# Shaping an antibody Fv against a DUF1844 protein

The target is a DUF1844 domain-containing protein from unclassified Theionarchaea.

Target sequence: MSEESTEPVMDFSIYVLNLVTAALYAFGDLGDEKEKDINTAKSIIDILTMLKEKTKGNLTPEEKKILSESIHDMQMRYLKEIKYL

Starting Fv, numbered sequentially along each chain: VH: QVQLVQSGAEVKKPGSSVKVSCKASGGSINRFFSSWVRQAPGQGLEWMGWILAIADMTNYAQKFQGRVIITADESSNTAYMELNSLKSEDTAVYYCAKGSVHPVEDNPYVFTLSFDIWGQGTMVTVSS VL: DIVLTQTPLSLPVSLGDQASISCRSSQSHVYGNAKIVIHWYLQKPGQSPKLLIYKTSNRASGVPDRFSGSGSGTDFTLKISRVEAEDLGVYFCSQSFVTQPITFGAGTKLELK

Modelled complex:
Amino acid sequence: MSEESTEPVMDFSIYVLNLVTAALYAFGDLGDEKEKDINTAKSIIDILTMLKEKTKGNLTPEEKKILSESIHDMQMRYLKEIKYL
Amino acid sequence: QVQLVQSGAEVKKPGSSVKVSCKASGGSINRFFSSWVRQAPGQGLEWMGWILAIADMTNYAQKFQGRVIITADESSNTAYMELNSLKSEDTAVYYCAKGSVHPVEDNPYVFTLSFDIWGQGTMVTVSS
Amino acid sequence: DIVLTQTPLSLPVSLGDQASISCRSSQSHVYGNAKIVIHWYLQKPGQSPKLLIYKTSNRASGVPDRFSGSGSGTDFTLKISRVEAEDLGVYFCSQSFVTQPITFGAGTKLELK
């Protein structure tokens, strides 16, 4: 559960949302006919994966779910992009 | 070009719920944020929330947290906004809008949304 | 929430006048030390809002070059160099960062004297 914000406070789920948005943008999936940047998308997936490892045992159930699903979805999108799927 | 067509006007009683649909054509709802904005008669614009359908992620304005549910159905290319426990103050035109994503120049991992395509609006009247 | 204060709330003009509308933000930055940017919308009577300017100064597709946006920090301005009849309506500024609640100014009604 994210906390109520009173100042520009980043909670974990909002940070994951920002990284997912960035990855999707880099894949060219958001907006109108954007140029793809697959290397940036892959780097963001690596960041999400590192965050999962570094936060083990320290996430709420909801935060863990959001992070795990985001990683899975972005990994599947990457594999489709490089045609392993 | 994306177009957004909303469901028709509704008259509701206090305490009931309304679900407004927003069907996209000319593009997939997986390629943009679907946002909901309302406007009471003679008043300004009030953001209610958005969904990023491809990621099934939502964000709601604090005022509507607990009363609003925004969903998307990818198979019908349609976003929905459900507002529960209606009050007379909820009488408004409800718009869906396509949120197009832009990075900001001083931090390319921070994004802003421009609402470049809007639905025609759905009048919801709440009266006894 | 980021509060946007528009001035004036009503702006009576004659056709051909230059018009200027102000939007002041309650803060200059958002998450990630990113500076606030503003989008501008026009709502004509009986119509949905329409995007005019995004990211402070970029005209949306099909918007005439008599519209210009500028600003930085907390102070932002929409200018119309020569008001035409089709420009009449209510102008809203907005900030809409993905990580923030989206907010609008109260609107400025551009109307004939």

All structures and binding changes described here are computed predictions, not measurements.

## The heavy chain around target L24, Y25 and L30

The first variant carries heavy I54N, in CDR-H2, where the isoleucine rests against target L24. The predicted binding outlook is positive, and this becomes the parent sequence, the design on which further swaps are made. Asparagine keeps the L24 contact, while heavy Y109 picks up target L19. A polar side chain may suit this spot if it is partly exposed, though the local contacts do not explain the gain.

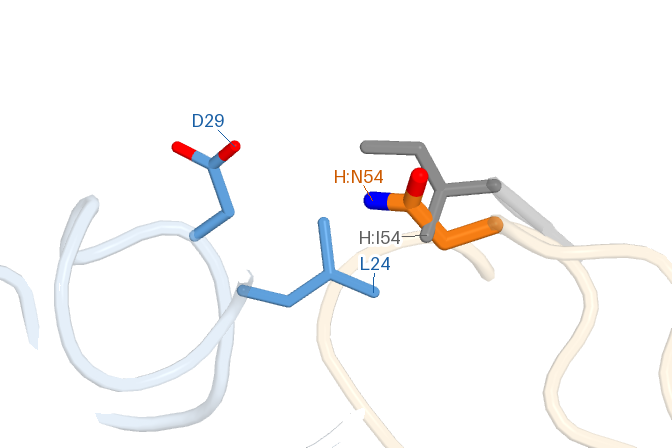
Heavy I54N beside target L24 and D29, with the old side chain in gray, the new one in orange and target residues in blue. In every panel, a dashed line is a polar contact in that particular model; a bond that most other predictions lack is treated as absent in the text.

Heavy P103L replaces a CDR-H3 proline that lies against target Y25. If the binder takes on this swap, its engagement is expected to be preserved, and the parent sequence stays as it is. Leucine meets the same tyrosine, with some reshuffling of contacts elsewhere, so either nonpolar side chain seems able to cover the ring.

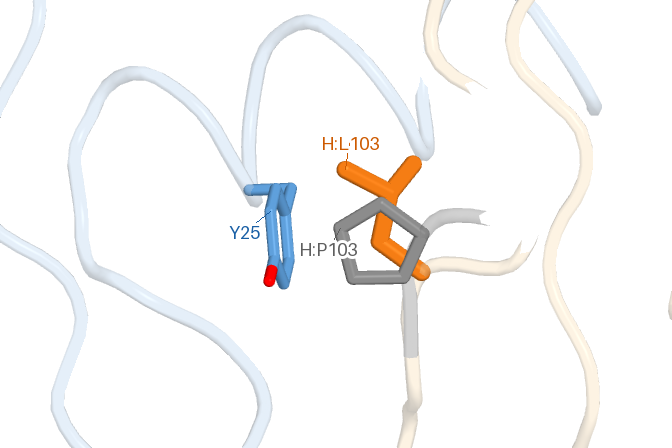
Heavy P103L next to target Y25.

Heavy F32L alters a CDR-H1 residue that only grazes target L30. For this variant, the predicted affinity declines sharply, and phenylalanine stays. Leucine has no lasting target contact, and the Fv shifts position. Heavy N54 leaves target L24 and heavy Y109 loses its backbone hydrogen bond to target N18, although heavy R31 gains a salt bridge to target D29. The ring probably supports the loop's shape, which would make it matter far more than its own contact suggests.

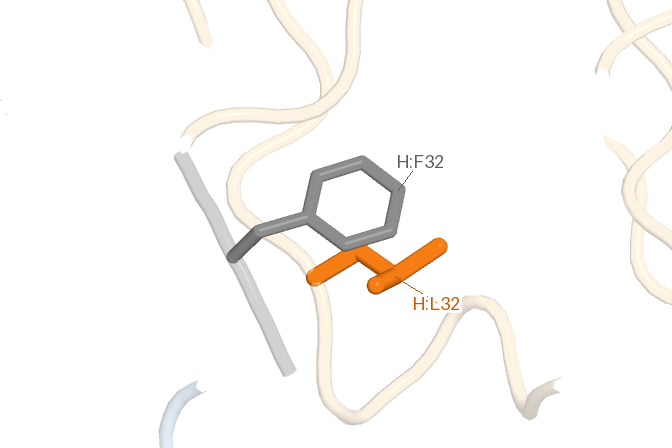
Heavy F32L, with no target residue near enough to be drawn.

## CDR-H3 and CDR-L3 along the target helix

Heavy F111A removes a CDR-H3 ring that covers T21, A22 and Y25 on a target helix. The variant is predicted to associate less readily than the parent sequence and is dropped. Alanine makes a backbone hydrogen bond to target N18 but keeps none of the ring's packing. A methyl group is probably too small to cover this stretch of helix.

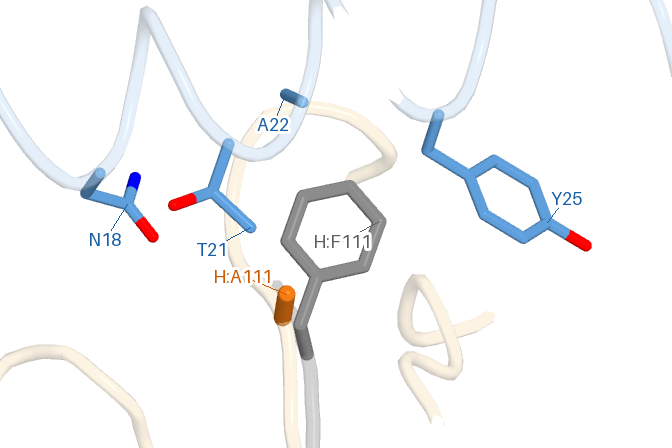
Heavy F111A with target N18, T21, A22 and Y25.

The next change is heavy H102G, at a CDR-H3 histidine with no persistent target contact. The modelled hold is neither tighter nor looser, so histidine remains. Glycine does not engage the target either, which suggests that this side chain contributes little to the interface.

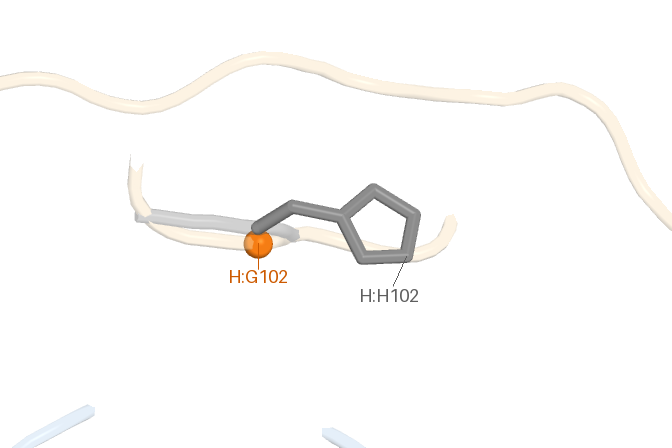
Heavy H102G, with no target residue within drawing distance.

Light V98W puts a large ring in CDR-L3, where valine just brushes target L17, N18 and T21. The computed outlook for binding is negative, and the swap is not kept. Tryptophan presses against N18 and T21 and forms a hydrogen bond to T21, so the contacts alone do not account for the loss. Fitting an indole this close to the helix may cost more than those interactions return.

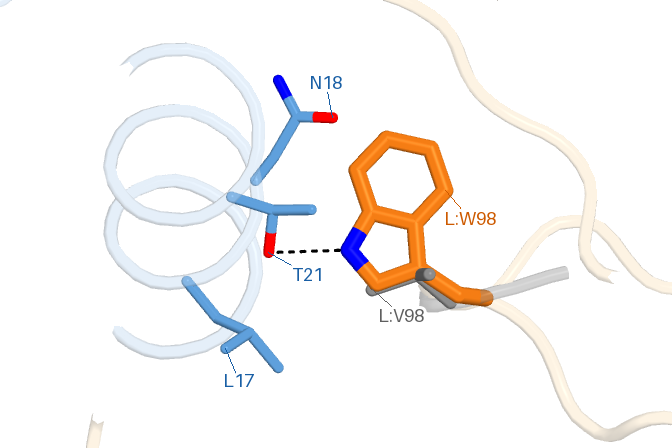
Light V98W facing target L17, N18 and T21.

Heavy F111L returns to the phenylalanine over target T21, A22 and Y25. With this swap, the binder's engagement is predicted to be enhanced, and it joins heavy I54N in the parent sequence. Leucine holds T21 and A22 and gives up Y25. Heavy V101 trades target L30 for T21, and heavy P108 reaches target T40. Given the alanine result, a medium side chain may be enough to cover the helix while letting the rest of the loop settle closer.

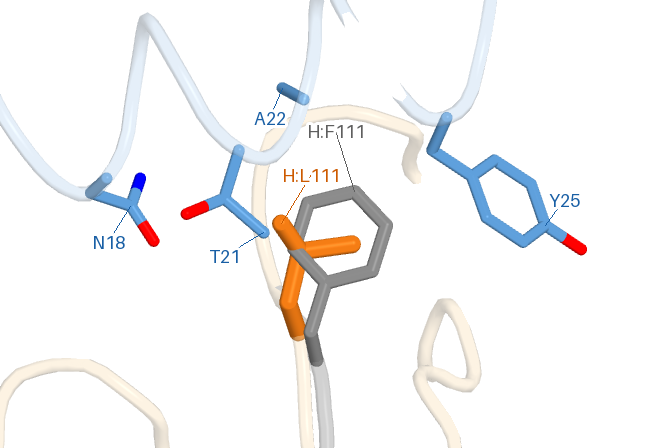
Heavy F111L against target N18, T21, A22 and Y25.

## Where the target helix meets the G28 to G31 loop

Heavy F32Y adds a hydroxyl to the ring that skims target L30. The variant's computed affinity holds steady, leaving the parent sequence unchanged. Tyrosine touches L30 just as lightly. Since tyrosine is tolerated where leucine is not, the aromatic ring looks like the feature that counts.

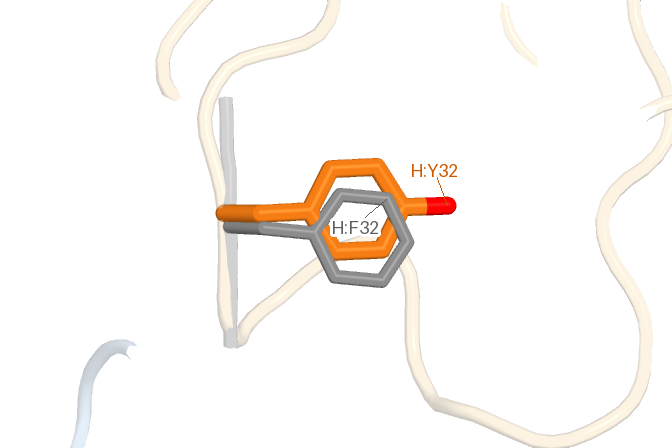
Heavy F32Y, with no target residue close enough to appear.

Heavy L52F enlarges a CDR-H2 leucine in marginal contact with target T21, L24 and L30. In the model, this variant associates less readily than the parent sequence, so leucine is retained. Phenylalanine sits against target L17 and L24, but heavy R31 loses its hydrogen bonds to target G28 and G31 and its packing against D29. The extra bulk plausibly gains helix contact at the price of lifting CDR-H1 off the target loop.

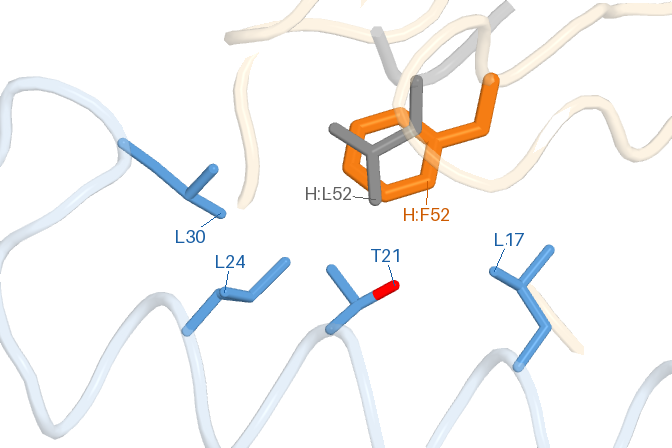
Heavy L52F among target L17, T21, L24 and L30.

Heavy V101S changes a CDR-H3 valine lodged against target T21 and Y25. The predicted effect is a much looser hold, and the variant is set aside. Serine keeps Y25 but not T21, and new contacts from heavy L111 to target Y25 and light Y31 to target Y15 evidently do not compensate. Valine's branched, nonpolar side chain probably fills the space between neighbouring helical turns, where a small hydroxyl group would be poorly satisfied.

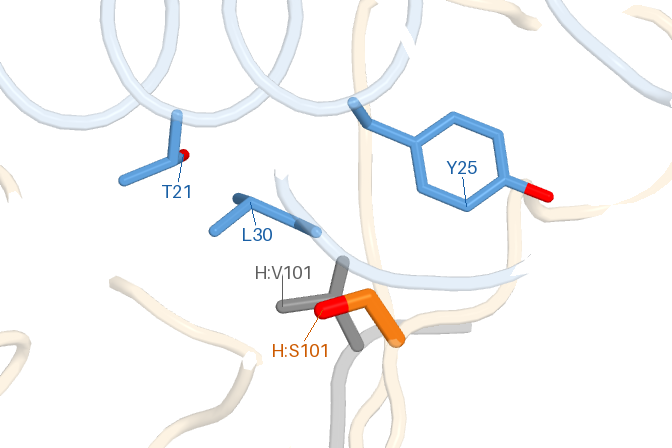
Heavy V101S with target T21, Y25 and L30.

Heavy R31Y replaces the CDR-H1 arginine that lies along target D29 and hydrogen-bonds to the backbone of target G28 and G31; its own backbone also bonds to that of G31. The predicted binding outlook is strongly negative, and arginine stays. Tyrosine retains the D29 packing but none of the hydrogen bonds. A rigid, neutral ring is probably a poor match for a loop offering backbone carbonyls and an acidic side chain.

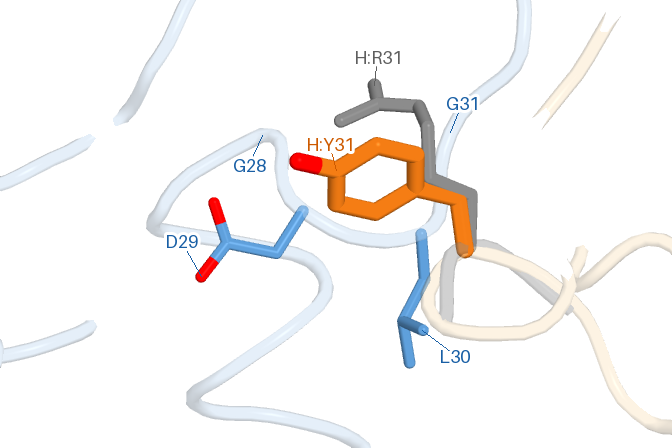
Heavy R31Y beside target G28, D29, L30 and G31.

## The helix face around target T21

Heavy L111H puts an imidazole in place of the leucine on target T21 and A22. If the binder adopts it, engagement is expected to be preserved, and leucine remains in the parent sequence. Histidine contacts target A22 and Y25, while heavy V101 moves from target T21 to L30 and light V98 picks up target L17 and T21. This fits the idea that moderate size matters more at heavy 111 than strict hydrophobicity.

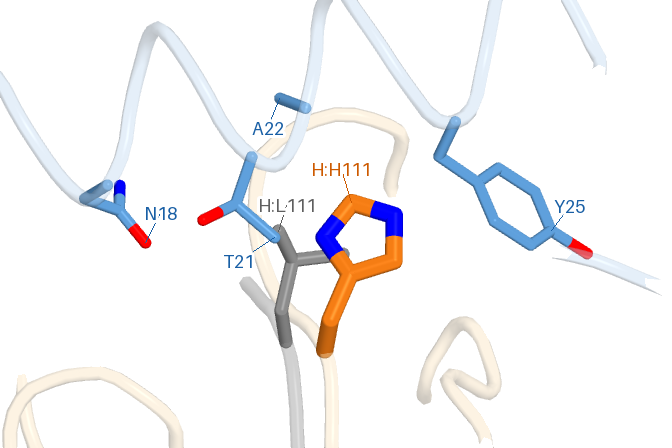
Heavy L111H near target N18, T21, A22 and Y25.

Heavy F33V shrinks a CDR-H1 side chain that leans on target T21. For this variant, the predicted affinity improves, and the swap enters the parent sequence. Valine makes no stable target contact itself, but heavy L52 now packs against target L17, L24 and L30. Removing the ring probably lets that leucine settle in, and unlike heavy L52F, it does so with the heavy R31 contacts intact.

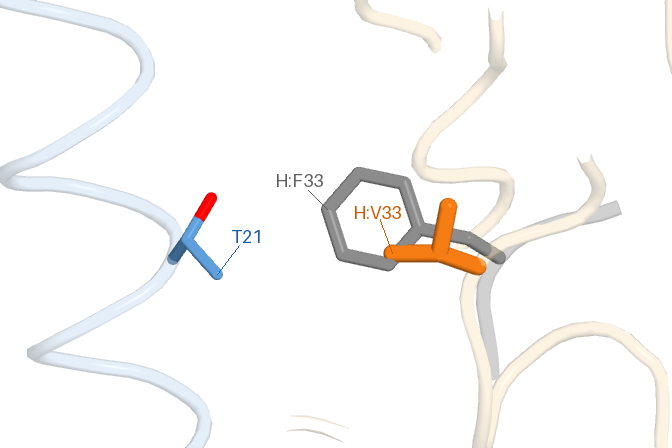
Heavy F33V next to target T21.

## The flanks of the site

Heavy R31K exchanges the arginine that engages target G28, D29 and G31 for another basic residue. The variant is predicted to associate about as readily as the parent sequence, which keeps arginine. Lysine preserves only the backbone-to-backbone hydrogen bond with target G31, so arginine's side-chain bonds appear dispensable. What separates both from tyrosine may be that backbone bond, the positive charge near target D29, or the two together.

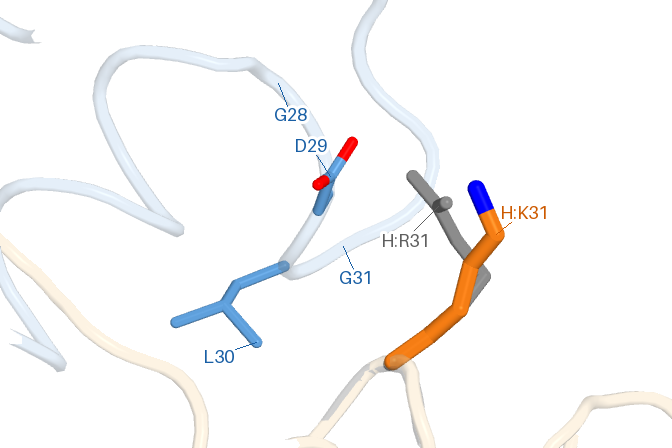
Heavy R31K alongside target G28, D29, L30 and G31.

Heavy M57F changes the CDR-H2 methionine spread over target V16, L17 and V20. The modelled hold on the target is looser, so methionine stays. Phenylalanine keeps V16 and L17 and reaches target I66, but loses V20. A flexible chain may follow this hydrophobic ridge better than a flat ring can.

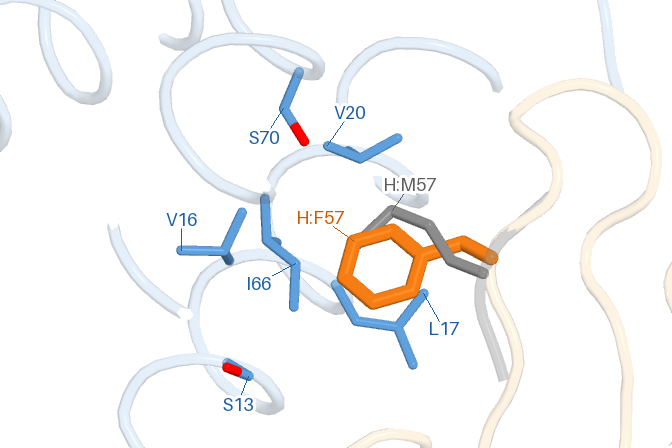
Heavy M57F with target S13, V16, L17, V20, I66 and S70.

Light Y31W enlarges the CDR-L1 aromatic that rests on target M10. The computed binding outlook is neutral, and tyrosine is kept. Tryptophan contacts target Y15 instead, apparently exchanging one peripheral contact for another of similar worth.

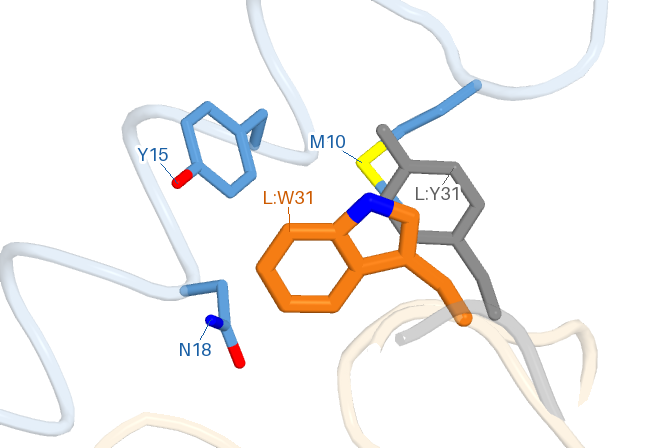
Light Y31W near target M10, Y15 and N18.

## The whole interface

The best design carries heavy F33V/I54N/F111L with the light chain unchanged. It is predicted to bind far better than the starting Fv, and its interface is modelled with confidence.

Final sequence: VH: QVQLVQSGAEVKKPGSSVKVSCKASGGSINRFVSSWVRQAPGQGLEWMGWILANADMTNYAQKFQGRVIITADESSNTAYMELNSLKSEDTAVYYCAKGSVHPVEDNPYVLTLSFDIWGQGTMVTVSS VL: DIVLTQTPLSLPVSLGDQASISCRSSQSHVYGNAKIVIHWYLQKPGQSPKLLIYKTSNRASGVPDRFSGSGSGTDFTLKISRVEAEDLGVYFCSQSFVTQPITFGAGTKLELK

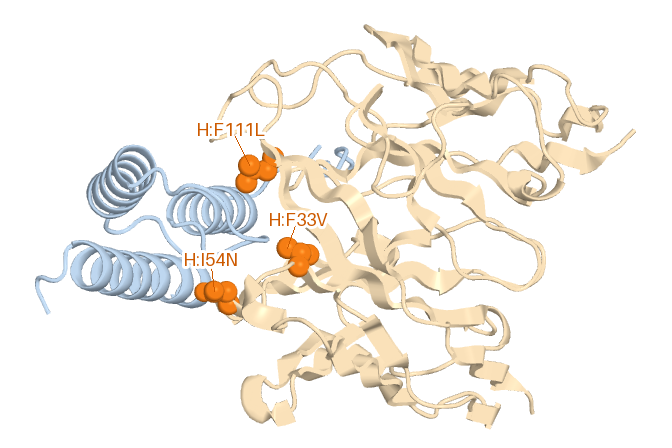
The whole final complex, with the target in pale blue, the binder in pale orange and the side chains of heavy F33V/I54N/F111L as orange spheres.

The predictions favor a binder that covers the target helix from I14 to Y25 with well-fitted, largely nonpolar side chains. Heavy 101 does far better as valine than as serine against target T21 and Y25, and heavy 111 prefers a medium residue, leucine or histidine, over target A22. Leucine suits heavy 52, apparently helped by a small neighbour at heavy 33, while heavy 54 favors asparagine over isoleucine and heavy 57 a flexible methionine. Heavy W50, N59, P108 and Y109 and light T99 also form part of the interface, but their preferences are untested.

At the target loop from G28 to G31, the predictions favor a long, basic residue at heavy 31 with its backbone hydrogen bond intact, and an aromatic ring at heavy 32. Heavy 102, heavy 103 and light 31 each tolerate the one alternative tried. The swaps to avoid are those that put aromatic bulk at heavy 31, 52 or 57 or light 98, take the ring from heavy 32, or cut heavy 101 to serine or heavy 111 to alanine. On this target, predicted binding seems to depend more on how the loops fit together than on how much any one side chain touches.